The target is a DUF1330 domain-containing protein from Gammaproteobacteria.

Target sequence: MSLMIALIRVNSLVDFESYRAKVPATLEPYGGEIKFRAKNITTLVDENELGGFSQIALLRFPSQDDMNDWYASDAYQNLTKLRTSAGSFTMLGFNSC

Starting antibody Fv, numbered sequentially along each chain: VH: QVQLVQSGAEVKKPGASVKVSCKAFGYTFTDHVIHWVRQAPGQGLEWVGWIILFDDPKNYAQKFQGRVTMTRDTSISTAYMELSRLRSDDTAVYYCARQSLDEWRWWIWGQGTMVTVSS VL: DIQMTQSPSSVSASVGDRVTIACRASESHESYVNWYQQRPGKAPQLLIYAEDDLASGVPSRFSGSGSGTDFTLTINSLQPEDFATYYCQQRVRHRYTFGGGTKLEIK

The predicted pose of the binder on its target:
Amino acid sequence: MSLMIALIRVNSLVDFESYRAKVPATLEPYGGEIKFRAKNITTLVDENELGGFSQIALLRFPSQDDMNDWYASDAYQNLTKLRTSAGSFTMLGFNSC
Amino acid sequence: QVQLVQSGAEVKKPGASVKVSCKAFGYTFTDHVIHWVRQAPGQGLEWVGWIILFDDPKNYAQKFQGRVTMTRDTSISTAYMELSRLRSDDTAVYYCARQSLDEWRWWIWGQGTMVTVSS
Amino acid sequence: DIQMTQSPSSVSASVGDRVTIACRASESHESYVNWYQQRPGKAPQLLIYAEDDLASGVPSRFSGSGSGTDFTLTINSLQPEDFATYYCQQRVRHRYTFGGGTKLEIK
């Protein structure tokens, strides 16, 4: 099982809503699930200097291969211009221990 | 109400092609994946492929590579599957199906299109 | 593409019986197995998602389990409406395969 966390600074709400509406279809063939989305309401400490984001999304994939295949897919990569227009993204993948 | 409505039954000769349509109602067409699944009379289900509707990415089962083409026309909310060089063992009901984005656990199925290949 | 082998191909049972249907994948993958129910003349309907999650409206007498290459569907107290054909399905990477089906008939 692999997790992906997106840290997002939204620049264009219209483009972000369009991007967000299309992402689920790109995930389906790769078994990806959106586990939750949340907004940043406070910063308790930020020693790694990741500040500047306003939202997160947590995705789950059955395997690291599925996550990597999704990210590399034409389905997802065709959205990257829209993603860049929507905001600034840091996307981090993790394996379960 | 979300629905998928397919084109009517077709009778074809060996060597011909068939194009089956799947029209969507009750949701934003372009935000989804459409799957095509077939079932020969008295036989099991067989996955043919999928297409992503907003930008045309697609994938086909190995058995159908080179003979199947999946397309869409977003202006009329319709997906298509075309199967070429038909042979008698292509006789089947062809279904389109879609996963619900609100609960990805649900497939919504068209009513099926019977394609008969006979000389 | 992976192969999915279902057994038995058919089973005859009575109302109230417990029935178990097996599905075996040709390769082990960290991937979900779904189950579908198909009544004669109808399109298939999703029954179980991801091994053990019941689709909305599916009675609790249905259950699923399994991992690796071996998966099962169990019906604990057959009802008249349960006589249908059942299919397993697996997605591996971005490709899909159905099992051959199991026809459940009334005894």

All structures and binding effects here are model predictions, and experiments might show something different.

## Mutant 1

Q: Tell me, does heavy-chain W104S affect how the antibody binds?

A: It seems to: predicted binding improves. Neither tryptophan nor serine holds a steady target contact, and heavy-chain Gln99 loses touch with target Glu28, so the contacts do not explain the gain. This mutant becomes the template, the best design so far, on which further replacements are made.

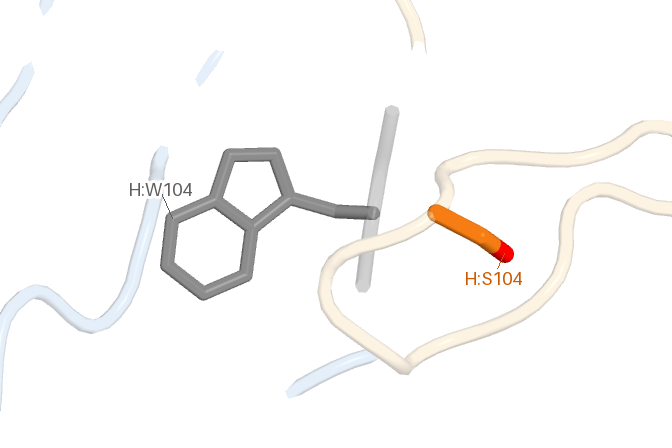
Heavy-chain W104S, with the old binder overlaid on the new pose, shows the old side chain gray and the new orange, with no target residue (otherwise blue) near enough to draw. Each close-up shows one of several predicted models, with close polar atoms joined by dashes; the text counts only contacts that most of the models share.

## Mutant 2

Q: If heavy-chain D31N + light-chain R91S were built, would it beat the template?

A: Probably not; it is predicted to fall far short. Heavy-chain Asp31 touches target Ala21 and pairs with Lys22. Light-chain Arg91 hydrogen-bonds to the target's Pro29 backbone, lies against Pro29, Tyr30 and Gly31, and forms a salt bridge with Asp66. The mutant cannot be placed reliably, and neither replacement can be blamed alone.

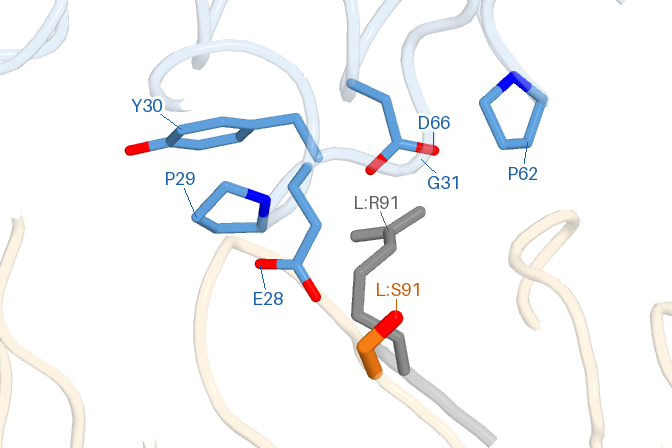
Light-chain R91S is shown with target Pro29, Tyr30, Gly31 and Asp66.

## Mutant 3

Q: Would heavy-chain P57E + light-chain R91S hurt how the antibody sticks?

A: Yes, it is predicted to hurt badly, leaving no dependable binding arrangement. Heavy-chain Pro57 rests on target Ala75 in the template. Losing light-chain Arg91 is common to both setbacks, which suggests that serine is too short to do its work.

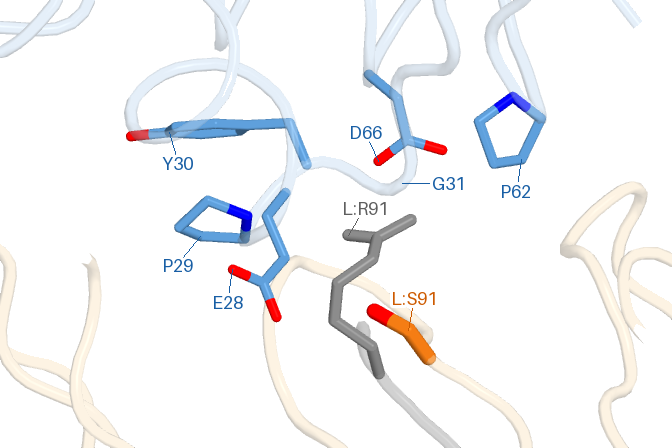
Light-chain R91S appears beside target Glu28 through Gly31, Pro62 and Asp66.

## Mutant 4

Q: Is light-chain Y32F + R91L a stronger binder than the template, or a weaker one?

A: A far weaker one by prediction, with its placement uncertain. Phenylalanine keeps the ring of light-chain Tyr32, which leans on target Pro62. Leucine has neither the charge nor the side-chain hydrogen bonding of light-chain Arg91, making it the likelier cause.

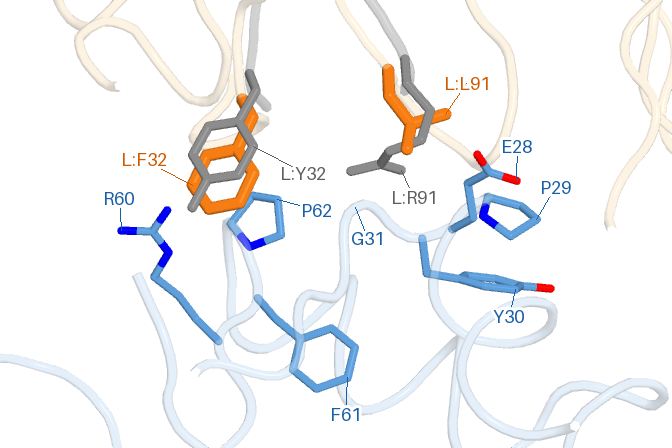
Light-chain Y32F + R91L is shown with target Pro29, Tyr30, Arg60 and Pro62.

## Mutant 5

Q: Heavy-chain D31N + light-chain Y32R would impair recognition. True?

A: Not true; predicted recognition improves. Heavy-chain Asn31 still touches target Ala21 but gives up the Lys22 salt bridge. Light-chain Arg32 trades contact with target Pro62 for a place near the similarly charged Arg60, and heavy-chain Arg105 approaches target Lys35.

Those changes look unfavorable, but others may compensate: heavy-chain Gln99 regains target Glu28, and light-chain His94 forms a backbone-to-backbone hydrogen bond with target Pro29. Both replacements enter the template.

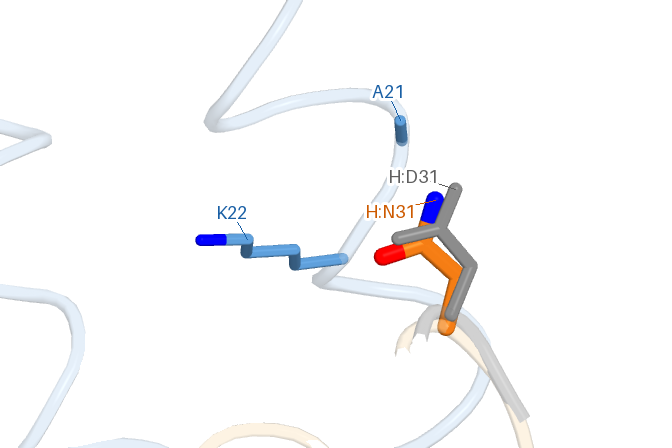
Heavy-chain D31N is shown with target Ala21 and Lys22.

## Mutant 6

Q: Could you tell me whether light-chain H94G is likely to hurt the interaction?

A: No, it is expected to help, and it joins the template. Glycine loses histidine's packing against target Pro29 and Tyr30 but keeps the backbone hydrogen bond. Heavy-chain Ile52 and Pro57 gain contacts with target Ala75 and Asp74 respectively, and light-chain Ser31 hydrogen-bonds to target Asp66. Removing the ring may let the antibody settle better, even though light-chain Arg93 loses its salt bridge to target Asp69.

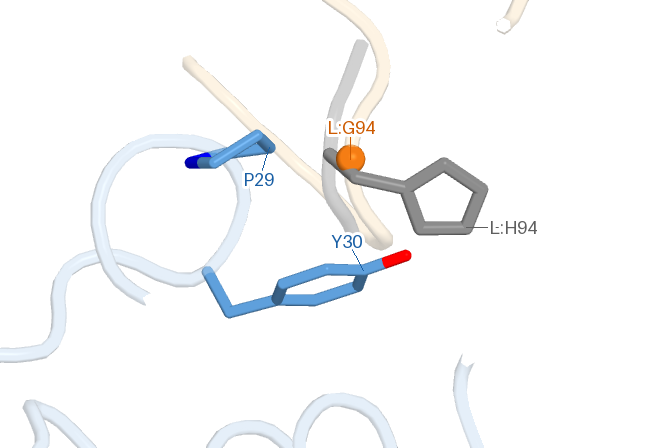
Light-chain H94G appears beside target Pro29 and Tyr30.

## Mutant 7

Q: Does heavy-chain W50V + light-chain Y96M affect binding?

A: It seems to: modelled binding weakens sharply, and no convincing complex emerges. Both original rings press against target Pro29, and light-chain Tyr96 also hydrogen-bonds to the target's Glu28 backbone. Aromatic faces suit proline, so removing both plausibly dismantles its seat.

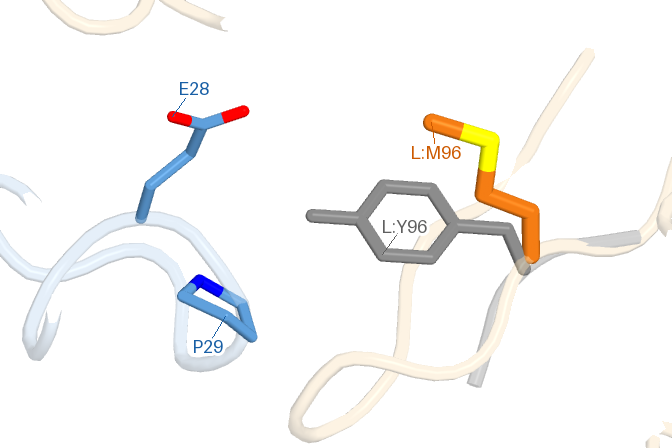
Light-chain Y96M is overlaid on the template's pose beside target Glu28 and Pro29.

## Mutant 8

Q: Suppose we built heavy-chain P57V + light-chain R93G. Would it beat the template?

A: Most likely, yes, the prediction says. Valine keeps proline's contacts with target Asp74 and Ala75, while glycine, like the arginine before it, only grazes target Tyr30 and Asp69. Heavy-chain Leu101 gains contact with target Glu28, and heavy-chain Asp55 releases target Asn78. No contact clearly explains the gain. Both replacements are carried forward.

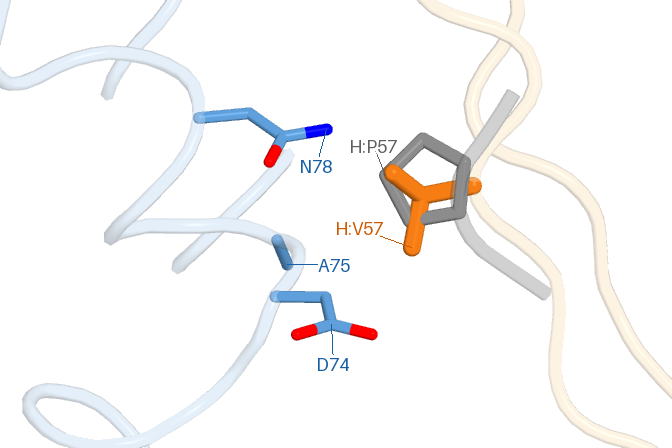
Heavy-chain P57V is shown with target Asp74, Ala75 and Asn78.

## Mutant 9

Q: Would light-chain E30N + G94F hurt the antibody's grip?

A: Yes, severely in the prediction, which finds no trustworthy fit. Light-chain Glu30 only brushes target Ser63 and Gln64, as light-chain Gly94 does target Pro29 and Tyr30. With so little contact to lose, crowding by phenylalanine is a possible cause.

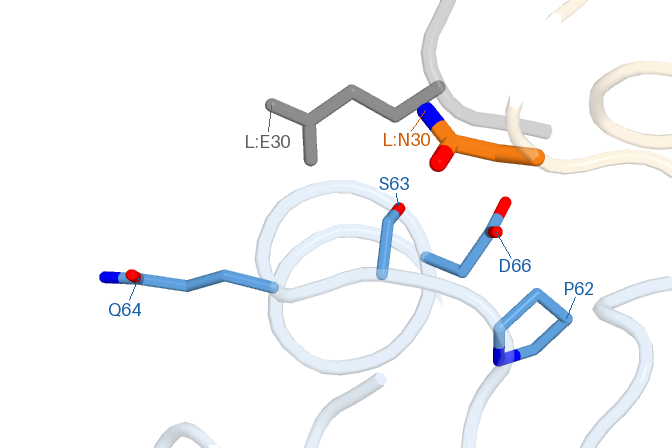
Light-chain E30N appears with target Pro62, Ser63, Gln64 and Asp66.

## Mutant 10

Q: Which describes light-chain R91S alone: stronger than the template, or weaker?

A: Weaker, as computed. Arginine hydrogen-bonds to the target's Pro29 backbone and lies along Pro29 and Tyr30, whereas serine makes no lasting contact. This isolates the arginine's contribution, which probably rests on its reach and its hydrogen-donating tip.

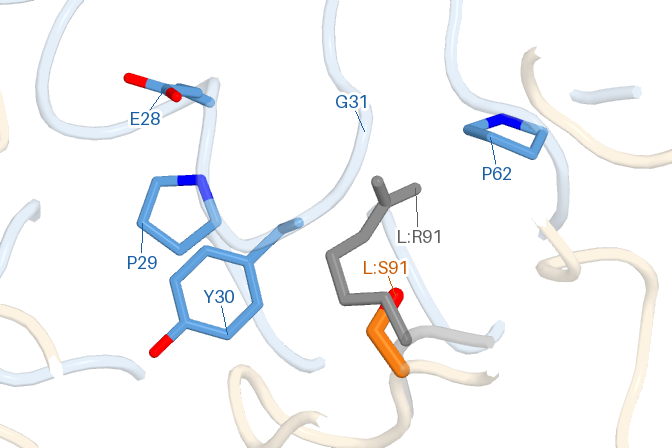
Light-chain R91S is shown with target Glu28 through Gly31 and Pro62.

## Mutant 11

Q: Heavy-chain L101H would impair recognition. True?

A: Not true; predicted recognition stays about level. Leucine touches target Pro24 and Glu28, while histidine touches Pro24 and Ala25 and hydrogen-bonds to Glu28. The new bond may merely repay the cost of taking polar groups out of water. The template keeps leucine.

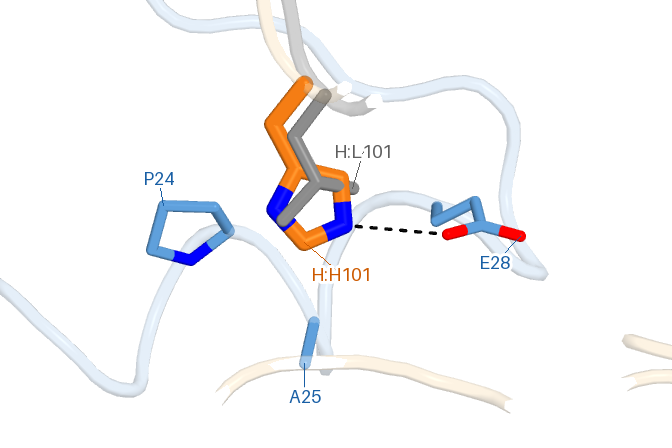
Heavy-chain L101H appears beside target Pro24, Ala25 and Glu28.

## Mutant 12

Q: Can anyone say whether heavy-chain R105Y + light-chain R32L is likely to hurt?

A: Yes, a large loss is predicted. Heavy-chain Arg105, although near the target's positive Arg60, forms a salt bridge with target Glu33, which tyrosine scarcely reaches. Light-chain Arg32 rests on target Pro62 in this template, and leucine nearly loses that contact. Either loss could matter.

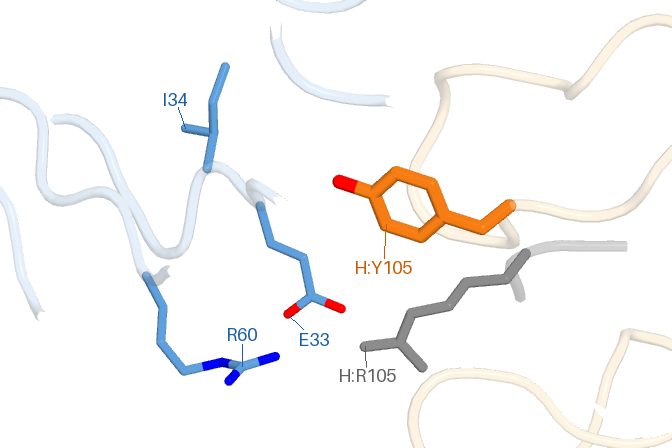
Heavy-chain R105Y is shown with target Glu33, Ile34 and Arg60.

## Mutant 13

Q: Tell me, does heavy-chain H32Y + V57N affect binding?

A: It seems to: computed binding weakens. Tyrosine, like histidine, only skims target Ala25, and asparagine keeps valine's contacts with target Asp74 and Ala75. Heavy-chain Asp55 even recovers its hydrogen bond to target Asn78, so the contacts leave this decline unexplained.

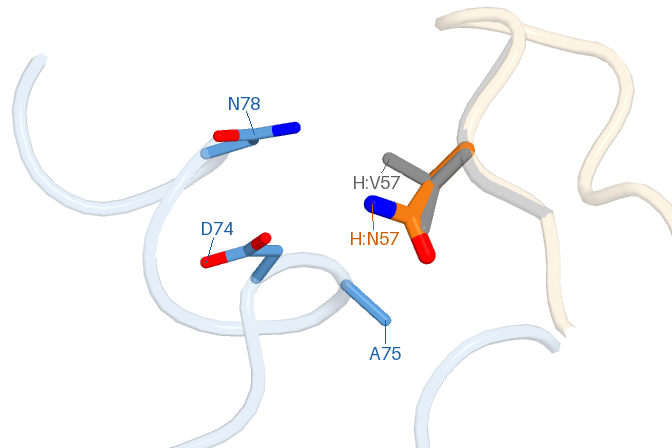
Heavy-chain V57N appears with target Asp74, Ala75 and Asn78.

## Mutant 14

Q: If built, would heavy-chain L101M + light-chain G93S outdo the template?

A: Probably not; they are predicted to be about even. Methionine keeps leucine's contact with target Pro24 and exchanges Glu28 for Ala25. Serine hydrogen-bonds to target Asp69, which glycine hardly touches. Again an added hydrogen bond comes without a net gain, and the template stands.

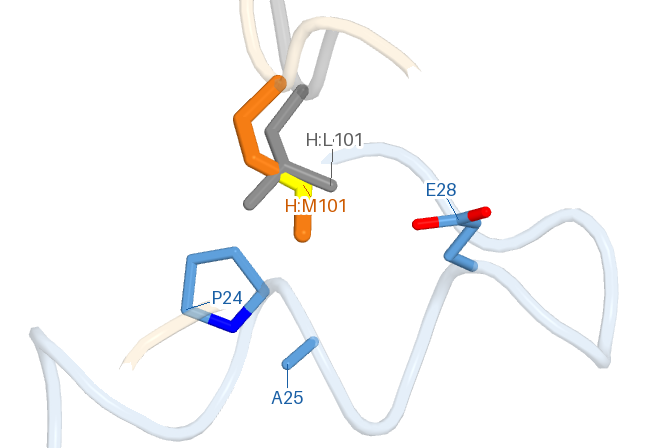
Heavy-chain L101M is shown with target Pro24, Ala25 and Glu28.

## Mutant 15

Q: Would heavy-chain F54S + light-chain R91K hurt how the antibody sticks?

A: Yes, it is predicted to hurt greatly, leaving the binding geometry in doubt. Serine removes the heavy-chain ring that lies against target Lys22 and Leu79. Lysine keeps arginine's charge but may not reproduce its bond to target Pro29. The two effects cannot be separated.

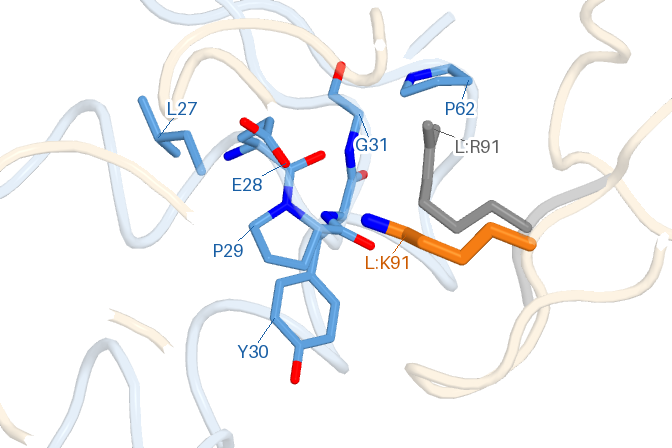
Light-chain R91K is overlaid on the template's pose near target Pro29, Tyr30 and Gly31.

## Mutant 16

Q: Does light-chain R32A make a stronger binder or a weaker one?

A: A much weaker one, as modelled. Alanine loses arginine's contact with target Pro62 and only grazes Ser63. Farther off, heavy-chain His35 loses its hydrogen bond to target Glu28, and heavy-chain Asn31 and Leu101 leave target Ala21 and Pro24 respectively. A long side chain here may steady the whole antibody's orientation.

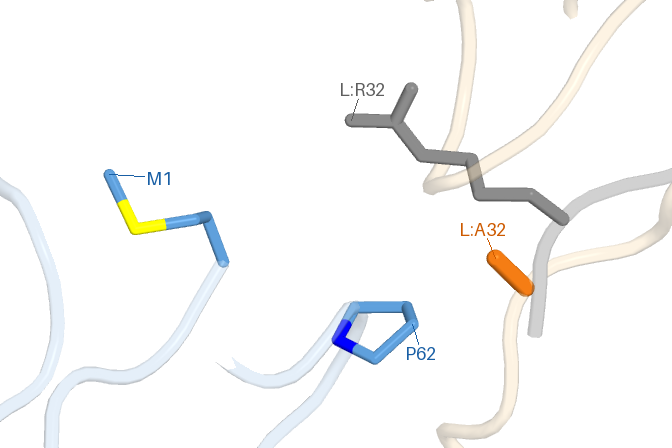
Light-chain R32A appears beside target Met1 and Pro62.

## Mutant 17

Q: Heavy-chain L101E + light-chain R91G would impair recognition. True?

A: True; predicted recognition suffers heavily, with no reliable placement. Glycine removes the side chain that holds target Pro29 and Tyr30. Glutamate brings a negative charge where leucine meets target Glu28, so repulsion may add to the damage.

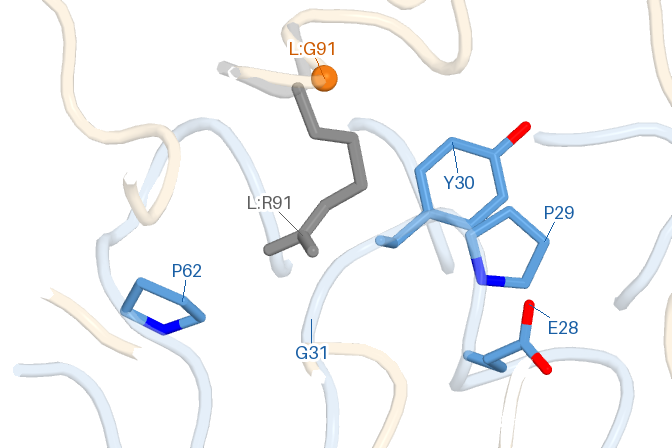
Light-chain R91G is overlaid on the template's pose beside target Glu28 through Gly31 and Pro62.

## Mutant 18

Q: Could you let me know whether heavy-chain W50Y + light-chain G94Y is likely to hurt?

A: Yes, a steep loss is expected, and the complex cannot be modelled with confidence. The heavy-chain replacement shrinks a ring resting on target Pro29, while the light-chain one adds bulk beside target Pro29 and Tyr30. Lost packing, crowding or both may be responsible.

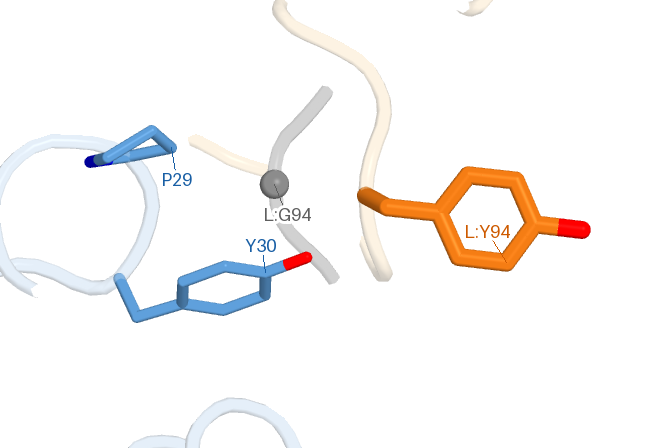
Light-chain G94Y is overlaid on the template's pose near target Pro29 and Tyr30.

## What the predictions favor

The best design is mutant 8, predicted to bind far better than the start. It carries heavy-chain D31N + P57V + W104S and light-chain Y32R + R93G + H94G.

Final sequence: VH: QVQLVQSGAEVKKPGASVKVSCKAFGYTFTNHVIHWVRQAPGQGLEWVGWIILFDDVKNYAQKFQGRVTMTRDTSISTAYMELSRLRSDDTAVYYCARQSLDESRWWIWGQGTMVTVSS VL: DIQMTQSPSSVSASVGDRVTIACRASESHESRVNWYQQRPGKAPQLLIYAEDDLASGVPSRFSGSGSGTDFTLTINSLQPEDFATYYCQQRVGGRYTFGGGTKLEIK

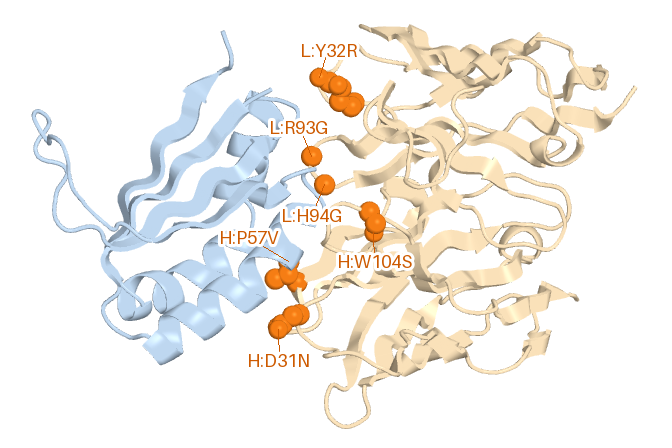
The final complex shows the target pale blue, the antibody pale orange and the side chains that differ from the start as orange spheres.

The predictions favor an interface built around target Glu28, Pro29 and Tyr30. The clearest needs, each tested alone, are two long light-chain side chains: Arg91, bonding to the target's Pro29 backbone, and Arg32, reaching target Pro62. Paired replacements suggest keeping aromatic heavy-chain Trp50 and light-chain Tyr96 against target Pro29, heavy-chain Phe54 against target Lys22 and Leu79, and positive heavy-chain Arg105 opposite target Glu33. Heavy-chain Val33 and His35 also meet target Glu28, but are untested.

Small residues are favored at light-chain 94 and heavy-chain 104, while heavy-chain 101 accepts leucine, histidine and apparently methionine. The predictions argue against shortening those arginines, stripping the rings around target Pro29, adding bulk at light-chain 94, or assuming that an extra hydrogen bond will strengthen binding.